The target is a DUF3291 domain-containing protein from Alphaproteobacteria.

Here is its sequence: MTDYLVTYDFKDGASKQWEEFVDCAEAEGLLYVFHGTSKLFRLTNTTLWGVFSDIDAATAAFDKALSVAEKAVGRKIVLEKRFIAAIPTWSIRSDKNKAPESRWTKSTKFETCRAHQKNDPFFAY

We start from this 64-residue, two-helix minibinder: GRGKEMEGRIRRLRRAIAILVDRFERWVRRKKRQGKLSPEAYREERKDMLEAIKMLIEEVEAAQ

Predicted starting complex, target first:
């Protein structure tokens, strides 16, 4: 299990496709809230991360999220760009950063991020 | 002043609640579309949202 980062672009289409995609992506383990050393950081709107056994698992999670999102918006979402990479190290900056809230701190960094993405409007998409 | 600061906190609270409710409603629409919306799943997701809202309200009350 290691951390993967995915960045992507869609062709212009239904405006709700972006929000619907990140909702579907969260269900597949891809988040836009990232855990740095001591703080949580809001990633840019076209960047997600998750914990997967290998790159094929990360790619499958992305593909499933996209397929489910297409059904939700009722039309094809045209994927123009995608890049997926393991991230054994990173350097991060975001104007939306803060320490984890104790009430949403979980046993893993991933679950802490997921709880904040779900519950903390500071990070809202 | 303290009154203006509390007005600002209440305004931010209202926006935060709206965000959480909107996210919940999008979740409901998605589950209905997938045929995965059971009464139990609905109640659990609603409970999570209400707990988050309760925590935000408690934060504002503690600041008074």
């Amino acid at each position: 299990m290691t951390d993967y980062l995915v960045t992507y672009d869609f062709k212009d289409g239904a405006s709700k496709q972006w929000e619907e995609f990140v909702d579907c992506a969260e269900a597949e383990g891809l988040l836009y809230v990232f855990h740095g050393t001591s703080k949580l950081f809001r990633l840019t709107n076209t960047t997600l991360w998750g914990v997967f056994s290998d790159i094929d698992a990360a790619t499958a999670a992305f593909d499933k999220a996209l397929s489910v999102a297409e059904k939700a918006v009722g039309r094809k979402i045209v994927l123009e760009k995608r890049f997926i990479a393991a991230i054994p190290t990173w350097s991060i900056r975001s104007d939306k950063n803060k320490a984890p809230e104790s009430r949403w701190t979980k046993s893993t960094k991933f679950e802490t991020c997921r709880a904040h993405q779900k519950n903390d409007p500071f990070f809202a998409y | 002043g303290r009154g203006k600061e509390m007005e600002g906190r209440i305004r931010r609270l209202r926006r935060a609640i709206a965000i959480l409710v909107d996210r919940f409603e999008r979740w409901v629409r998605r589950k209905k579309r997938q045929g995965k919306l059971s009464p139990e799943a609905y109640r659990e997701e609603r409970k999570d949202m209400l707990e988050a809202i309760k925590m935000l309200i408690e934060e504002v009350e503690a600041a008074q």

On one side of the target's site are the acidic helical residues Glu20 and Asp23. On the other are Lys118, Asn119 and Pro121, along with a loop carrying Glu101, Arg103 and Trp104. Nothing here is measured in a lab: the structures are predictions, and each effect is judged from the modelled interface.

We compare each mutant with the parent, the best design so far, and its replacements carry forward only if it does better.

## Mutant 1: position 20

We begin with p.Leu20Phe in the binder's first helix, and predicted binding is about the same. Leucine rests against the target's Asn119 and Pro121, while phenylalanine keeps only Asn119. Other contacts fade too, but new salt bridges to the target's Lys16 and Glu20 may compensate. Leucine stays.

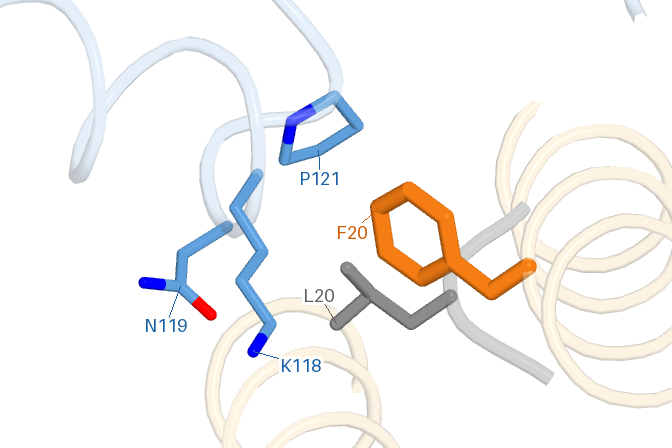
Here is p.Leu20Phe, with the old side chain gray, the new one orange, and the target's Lys118, Asn119 and Pro121 blue. Here and below, any dashes link polar atoms that lie close in one sampled model; some don't hold up in repeat predictions, and the text doesn't count them.

## Mutant 2: position 34

The replacement p.Gln34Trp is predicted to bind worse. This first-helix glutamine only grazes the target's Val68. Tryptophan may be too bulky here, but the mutant cannot be placed reliably enough to tell.

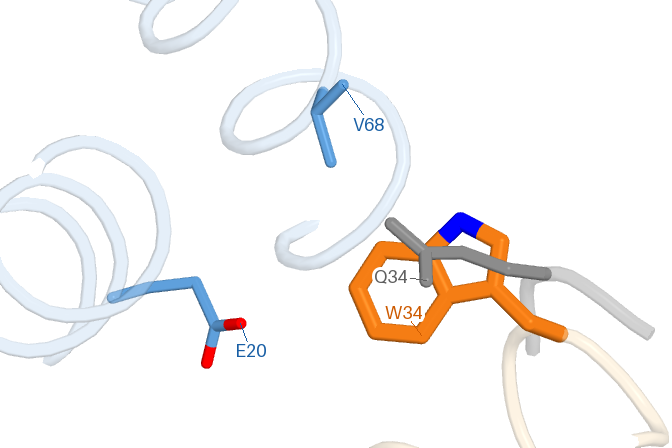
We see p.Gln34Trp overlaid on the parent's pose, near the target's Glu20 and Val68.

## Mutant 3: positions 16 and 19

Together, p.Ala16Leu and p.Ile19Gln underperform in silico. In the parent's first helix, Ala16 lies against the target's Pro121, and Ile19 against its Ala124. The mutant's pose is uncertain. Either extra bulk or extra polarity could disturb this nonpolar patch.

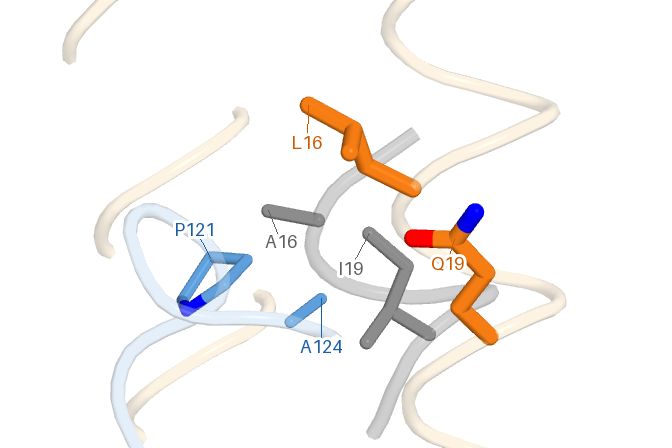
The replacements p.Ala16Leu and p.Ile19Gln appear with the target's Pro121 and Ala124.

## Mutant 4: positions 8 and 61

With p.Gly8Glu and p.Glu61Leu, one in each helix, the modelled interaction is essentially unchanged. Neither position makes lasting contact with the target before or after, which probably explains the indifference.

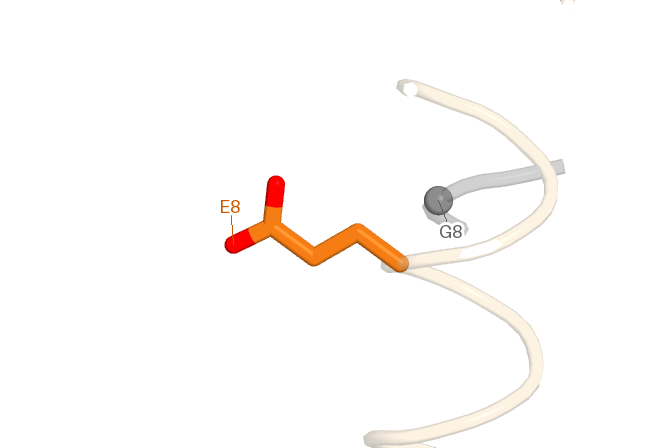
This is p.Gly8Glu, with no target residue near enough to draw.

## Mutant 5: positions 52 and 55

In the second helix, p.Ala52Ser and p.Met55Glu weaken the modelled interaction. The parent's Ala52 touches the target's Asn119, and Met55 lies against its Arg103 and Trp104. No dependable pose emerges for the mutant. This surface may prefer nonpolar partners, though we cannot separate the two replacements.

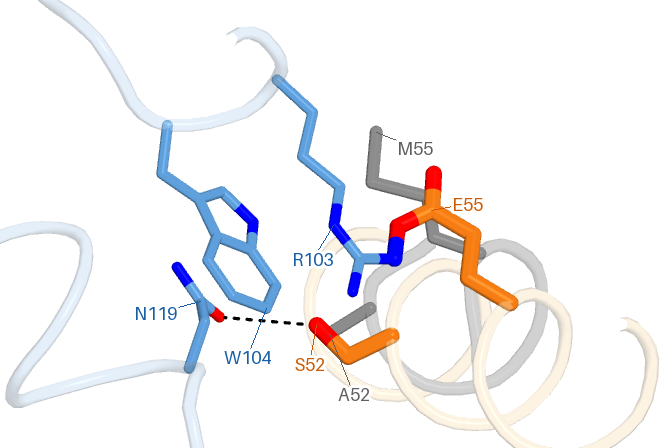
We see p.Ala52Ser and p.Met55Glu with the target's Arg103, Trp104 and Asn119.

## Mutant 6: position 56

The replacement p.Leu56Arg is predicted to bind better. This second-helix position trades a nonpolar contact with the target's Pro121 for a salt bridge to its Asp120, apparently worth the approach to its positively charged Lys98. The binder's Arg26 also gains a bridge to the target's Glu19. This mutant becomes the parent.

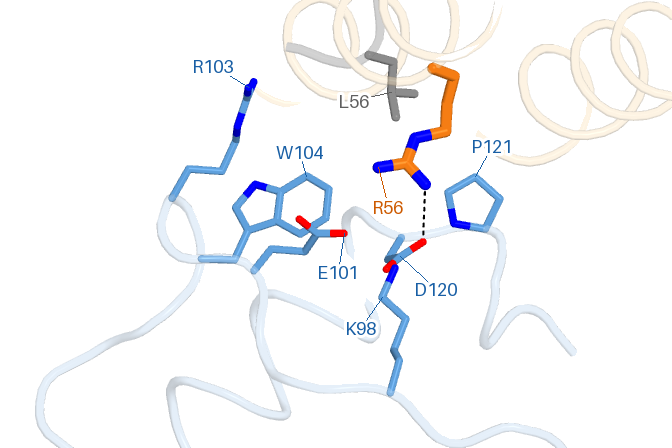
Around p.Leu56Arg are the target's Lys98, Glu101, Arg103, Trp104, Asp120 and Pro121.

## Mutant 7: positions 25 and 32

Combining p.Glu25Lys and p.Lys32Ala is predicted to destabilize the complex greatly. Neither first-helix residue steadily touches the target in the parent, and the mutant's placement is unresolved, so contacts do not explain the loss.

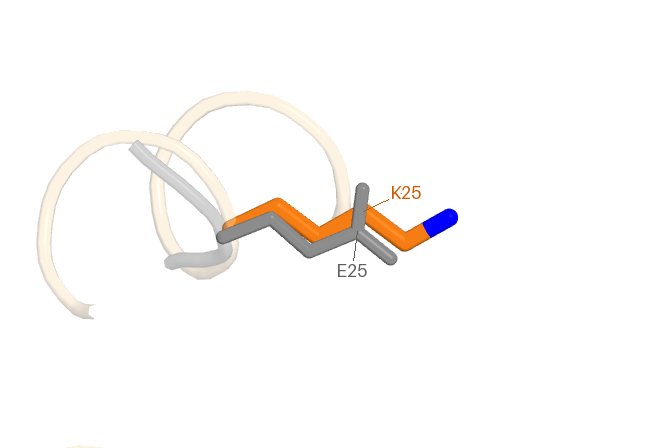
Here is p.Glu25Lys, with no target residue within drawing range.

## Mutant 8: position 63

Near the end of the second helix, p.Ala63Leu underperforms badly in silico. Alanine has no persistent target partner, and the leucine mutant has no trustworthy pose. Again, the contacts offer no reason.

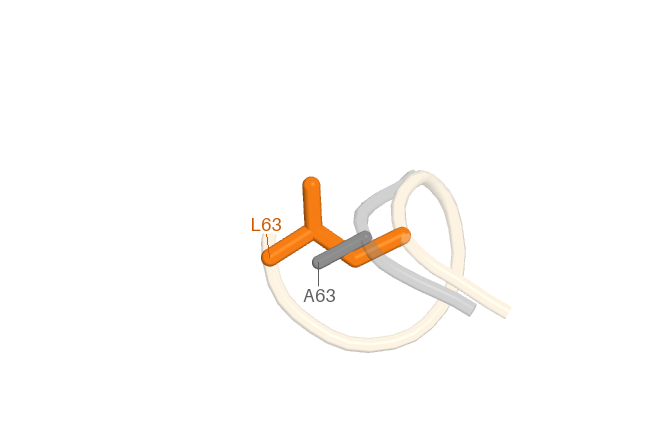
The replacement p.Ala63Leu appears without any nearby target residue.

## Mutant 9: position 56

With p.Arg56Asn, the modelled interaction gets much weaker. Arginine pairs with the target's Asp120, whereas asparagine is shorter and neutral and cannot form a salt bridge. That is a plausible cause, although the new pose is uncertain.

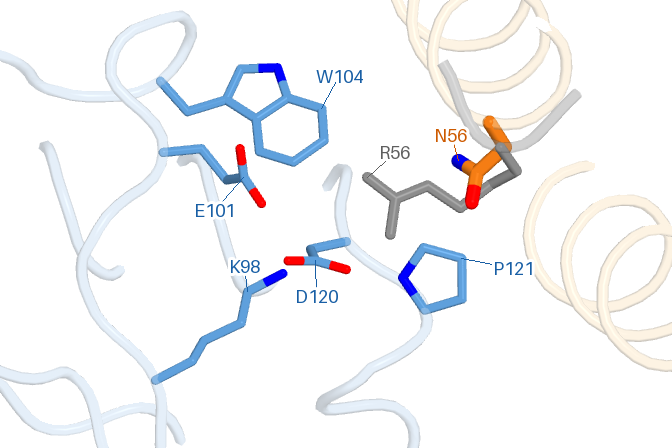
We see p.Arg56Asn among the target's Lys98, Glu101, Trp104, Asp120 and Pro121.

## Mutant 10: positions 32 and 55

Together, p.Lys32Ala and p.Met55Ala outperform the parent by a wide margin in silico. Position 32 still has no steady target partner. Ala55 keeps methionine's contacts with the target's Arg103 and Trp104, and the binder's Ala52 now reaches Trp104 too. Its Arg26 also settles against the target's Glu19.

A smaller side chain at 55 may let the second helix sit closer, but neither replacement is tested alone. Both carry forward. Since Ala32 is acceptable here, suspicion for mutant 7 shifts toward p.Glu25Lys.

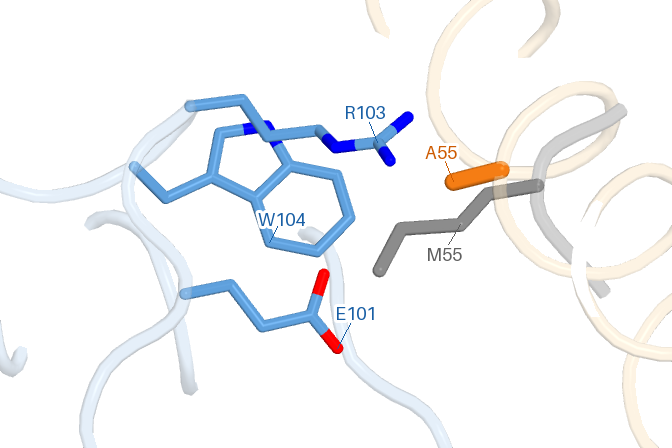
This is p.Met55Ala beside the target's Glu101, Arg103 and Trp104.

## Mutant 11: position 33

In the first helix, p.Arg33Leu is predicted to stabilize the complex. Arginine rests on the target's Ala72, while leucine merely brushes Lys71 and Ala72, so the benefit may be indirect. The binder's Arg26 and Arg30 gain salt bridges to the target's Glu20, and its Asp22 leaves the like-charged target Glu19 and pairs with Lys16. Some packing by the binder's Arg23 and Arg26 is lost. This is our new parent.

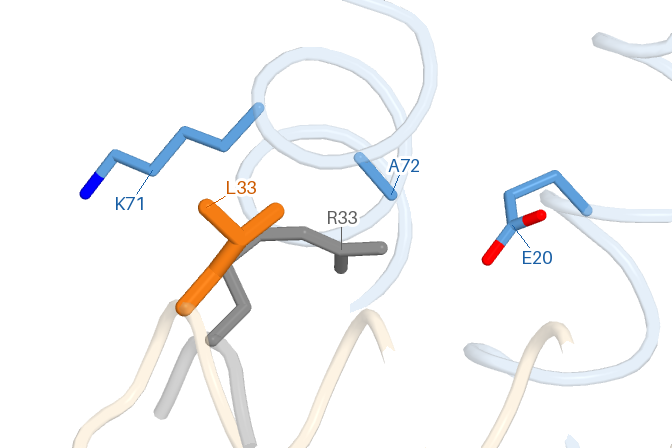
Near p.Arg33Leu are the target's Glu20, Lys71 and Ala72.

## Mutant 12: position 30

One turn away, p.Arg30Leu is predicted to bind far worse. Arg30 bridges to the target's Glu20 while lying against its Cys24, Val68 and Ala72. We have no reliable pose for leucine, but it probably lacks both the reach and the charge for this double job.

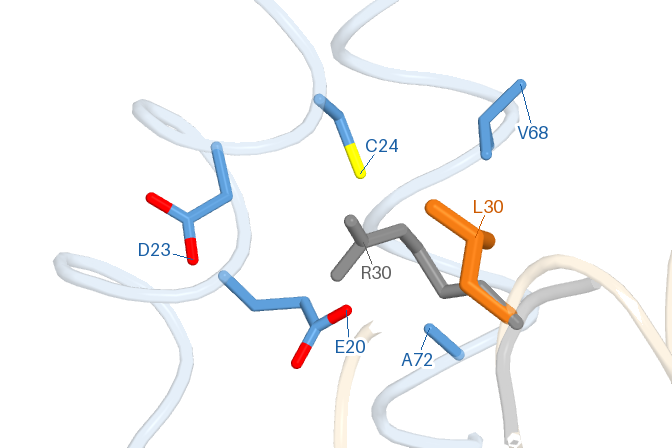
Overlaid on the parent's pose, p.Arg30Leu appears with the target's Glu20, Asp23, Cys24, Val68 and Ala72.

## Mutant 13: position 9

The replacement p.Arg9Lys makes little difference in silico. It preserves the charge at a first-helix position where neither side chain holds on to the target. Elsewhere, the binder's Arg23 gains a bridge to the target's Asp23, while its Asp22 nears the like-charged target Glu19. The parent stays.

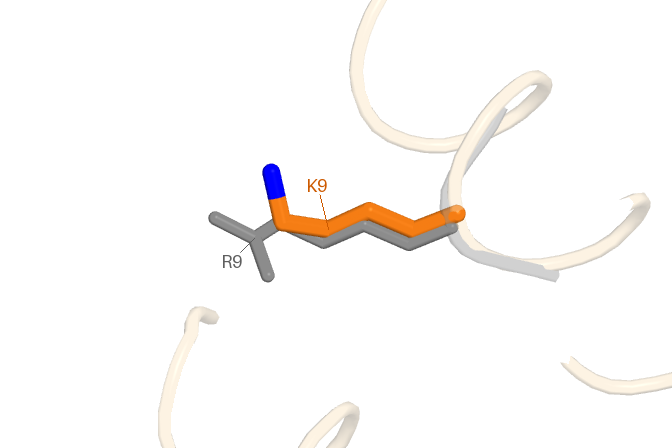
Here is p.Arg9Lys, with no target residue close enough to show.

## Mutant 14: positions 19 and 29

With p.Ile19Asp and p.Arg29Tyr in the first helix, the modelled interaction weakens sharply. The parent's Ile19 covers the target's Pro121 and Ala124, and Arg29 hydrogen-bonds to the target backbone at Ala72. Placing charge on a nonpolar patch could be costly, as could losing that bond. The mutant's uncertain pose leaves both possibilities open.

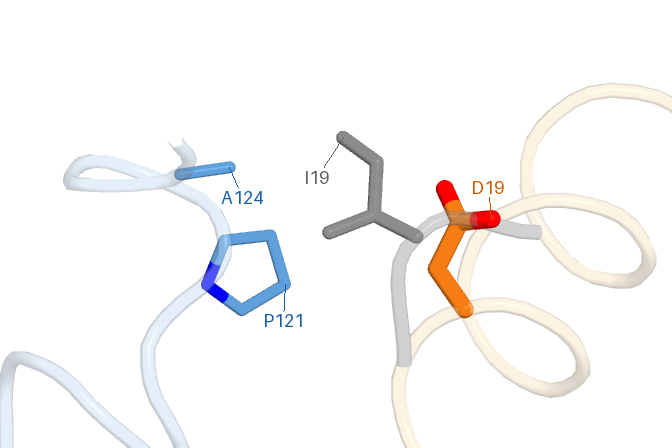
We see p.Ile19Asp beside the target's Pro121 and Ala124.

## Mutant 15: positions 23 and 58

The pair p.Arg23Asp and p.Glu58His is predicted to bind much worse. From the first helix, Arg23 hydrogen-bonds to the target backbone at Gln117 and Lys118. From the second, Glu58 pairs with the target's Arg103. The mutant cannot be positioned with confidence, but aspartate cannot donate those bonds and histidine lacks the negative charge, so either may contribute.

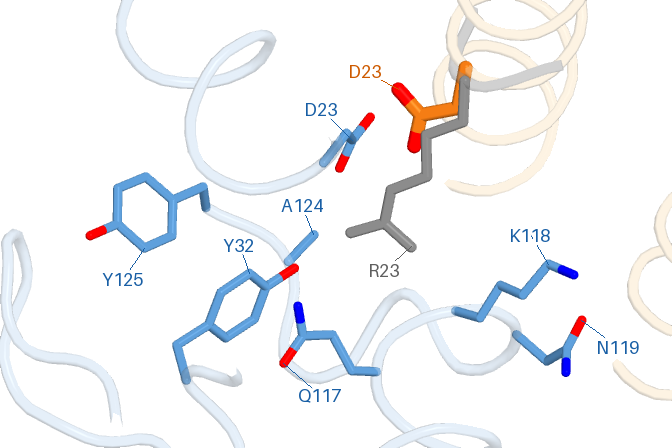
This overlay on the parent's pose shows p.Arg23Asp with target residues including Asp23, Gln117, Lys118 and Asn119.

## Mutant 16: positions 55 and 56

The neighboring replacements p.Ala55Val and p.Arg56His underperform in silico. Valine still touches the target's Arg103 and Trp104. Histidine lies against its Asp120 and Pro121 and bonds to the Asn119 backbone, but gives up the salt bridges that arginine now makes to Glu101 and Asp120. The binder's Ala52 and Glu58 also lose their respective target partners, Trp104 and Arg103. Lost charge, added bulk or both may be responsible.

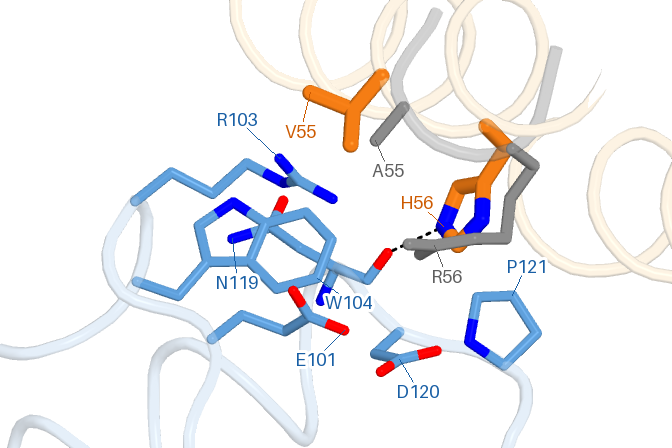
Here are p.Ala55Val and p.Arg56His with the target's Glu101, Arg103, Trp104, Asn119, Asp120 and Pro121.

## Mutant 17: position 22

After p.Asp22Ser, predicted binding holds roughly level. This first-helix position loses its salt bridge to the target's Lys16, while the binder's Arg26 switches from the target's Glu20 to Glu19. The Lys16 bridge seems dispensable, but without a gain, aspartate stays.

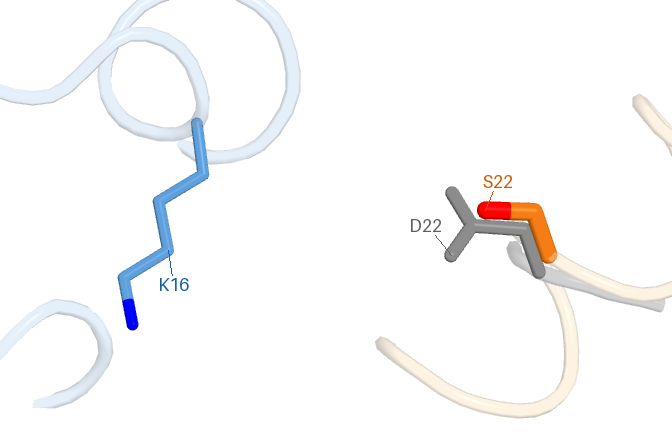
The replacement p.Asp22Ser appears with the target's Lys16.

## Mutant 18: positions 54 and 55

Together, p.Lys54Arg and p.Ala55Pro are predicted to destabilize the complex severely. Position 54 has no lasting target contact either way. Proline keeps the target's Arg103 but loses Trp104, and the binder's Ala52, Arg56 and Glu58 lose contact with Trp104, Pro121 and Arg103, respectively. Lacking a backbone amide hydrogen, proline may distort the second helix, though its effect is not isolated.

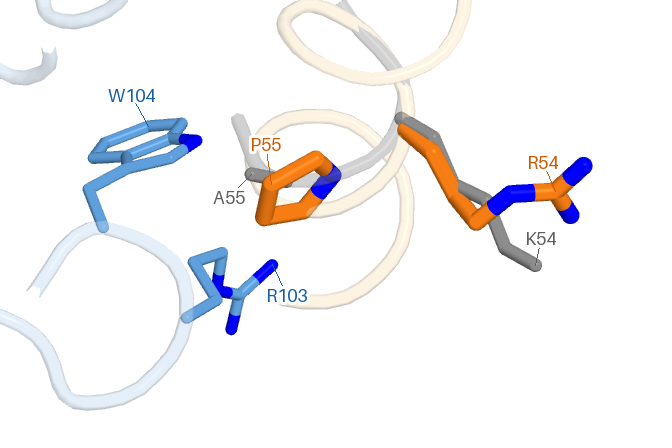
We see p.Lys54Arg and p.Ala55Pro with the target's Arg103 and Trp104.

## Mutant 19: position 20

With p.Leu20Tyr, the modelled interaction gets far weaker. Leucine sits against the target's Asn119 and Pro121, and tyrosine yields no dependable pose. Phenylalanine is tolerated in an earlier parent, so the trouble may be burying the hydroxyl more than fitting the ring.

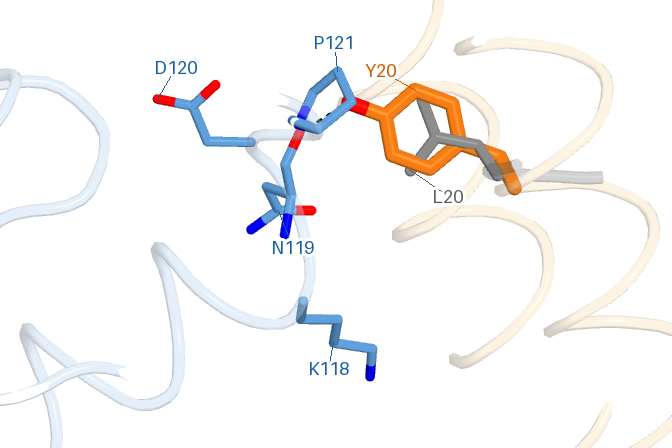
Around p.Leu20Tyr are the target's Lys118, Asn119, Asp120 and Pro121.

## What the predictions favor

The best design is mutant 11, which carries p.Lys32Ala, p.Arg33Leu, p.Met55Ala and p.Leu56Arg. Its interface is modelled with confidence, and it is predicted to bind far better than the starting design.

Here is its sequence: GRGKEMEGRIRRLRRAIAILVDRFERWVRRKALQGKLSPEAYREERKDMLEAIKARIEEVEAAQ

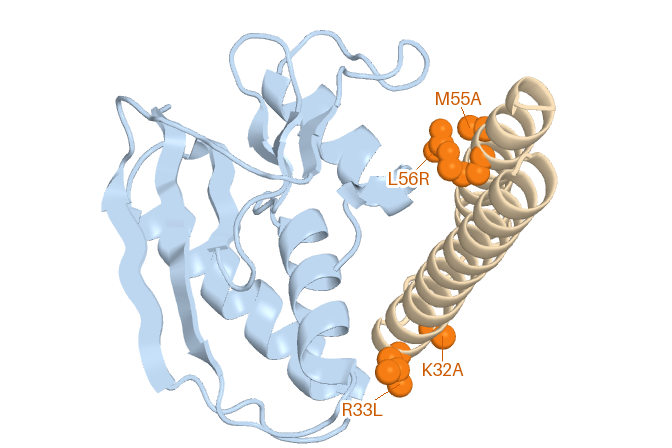
The whole complex shows the target in pale blue and the binder in pale orange, with side chains changed from the start as orange spheres.

On the binder's first helix, the predictions favor a nonpolar patch of Ala16, Ile19 and Leu20 around the target's Pro121, followed by long, positive side chains. Arg23 and Arg29 bond to the target backbone, Arg26 pairs with the target's Glu20 and Asp23, and Arg30 combines a salt bridge with nonpolar contact. At position 33, leucine does better than arginine.

On the second helix, they favor small residues at 52 and 55 against the target's Trp104, and arginine at 56 reaching its Asp120 and Glu101. The binder's Glu45 and Glu58 complement the target's Lys118 and Arg103.

The predictions argue against shortening the binder's Arg30 or Arg56 to a neutral residue, and against tyrosine at 20, tryptophan at 34 or leucine at 63. With less certainty, because the evidence comes from paired replacements, they also disfavor polar residues at 19, charge reversal at 23 or 25, and glutamate, valine or proline at 55.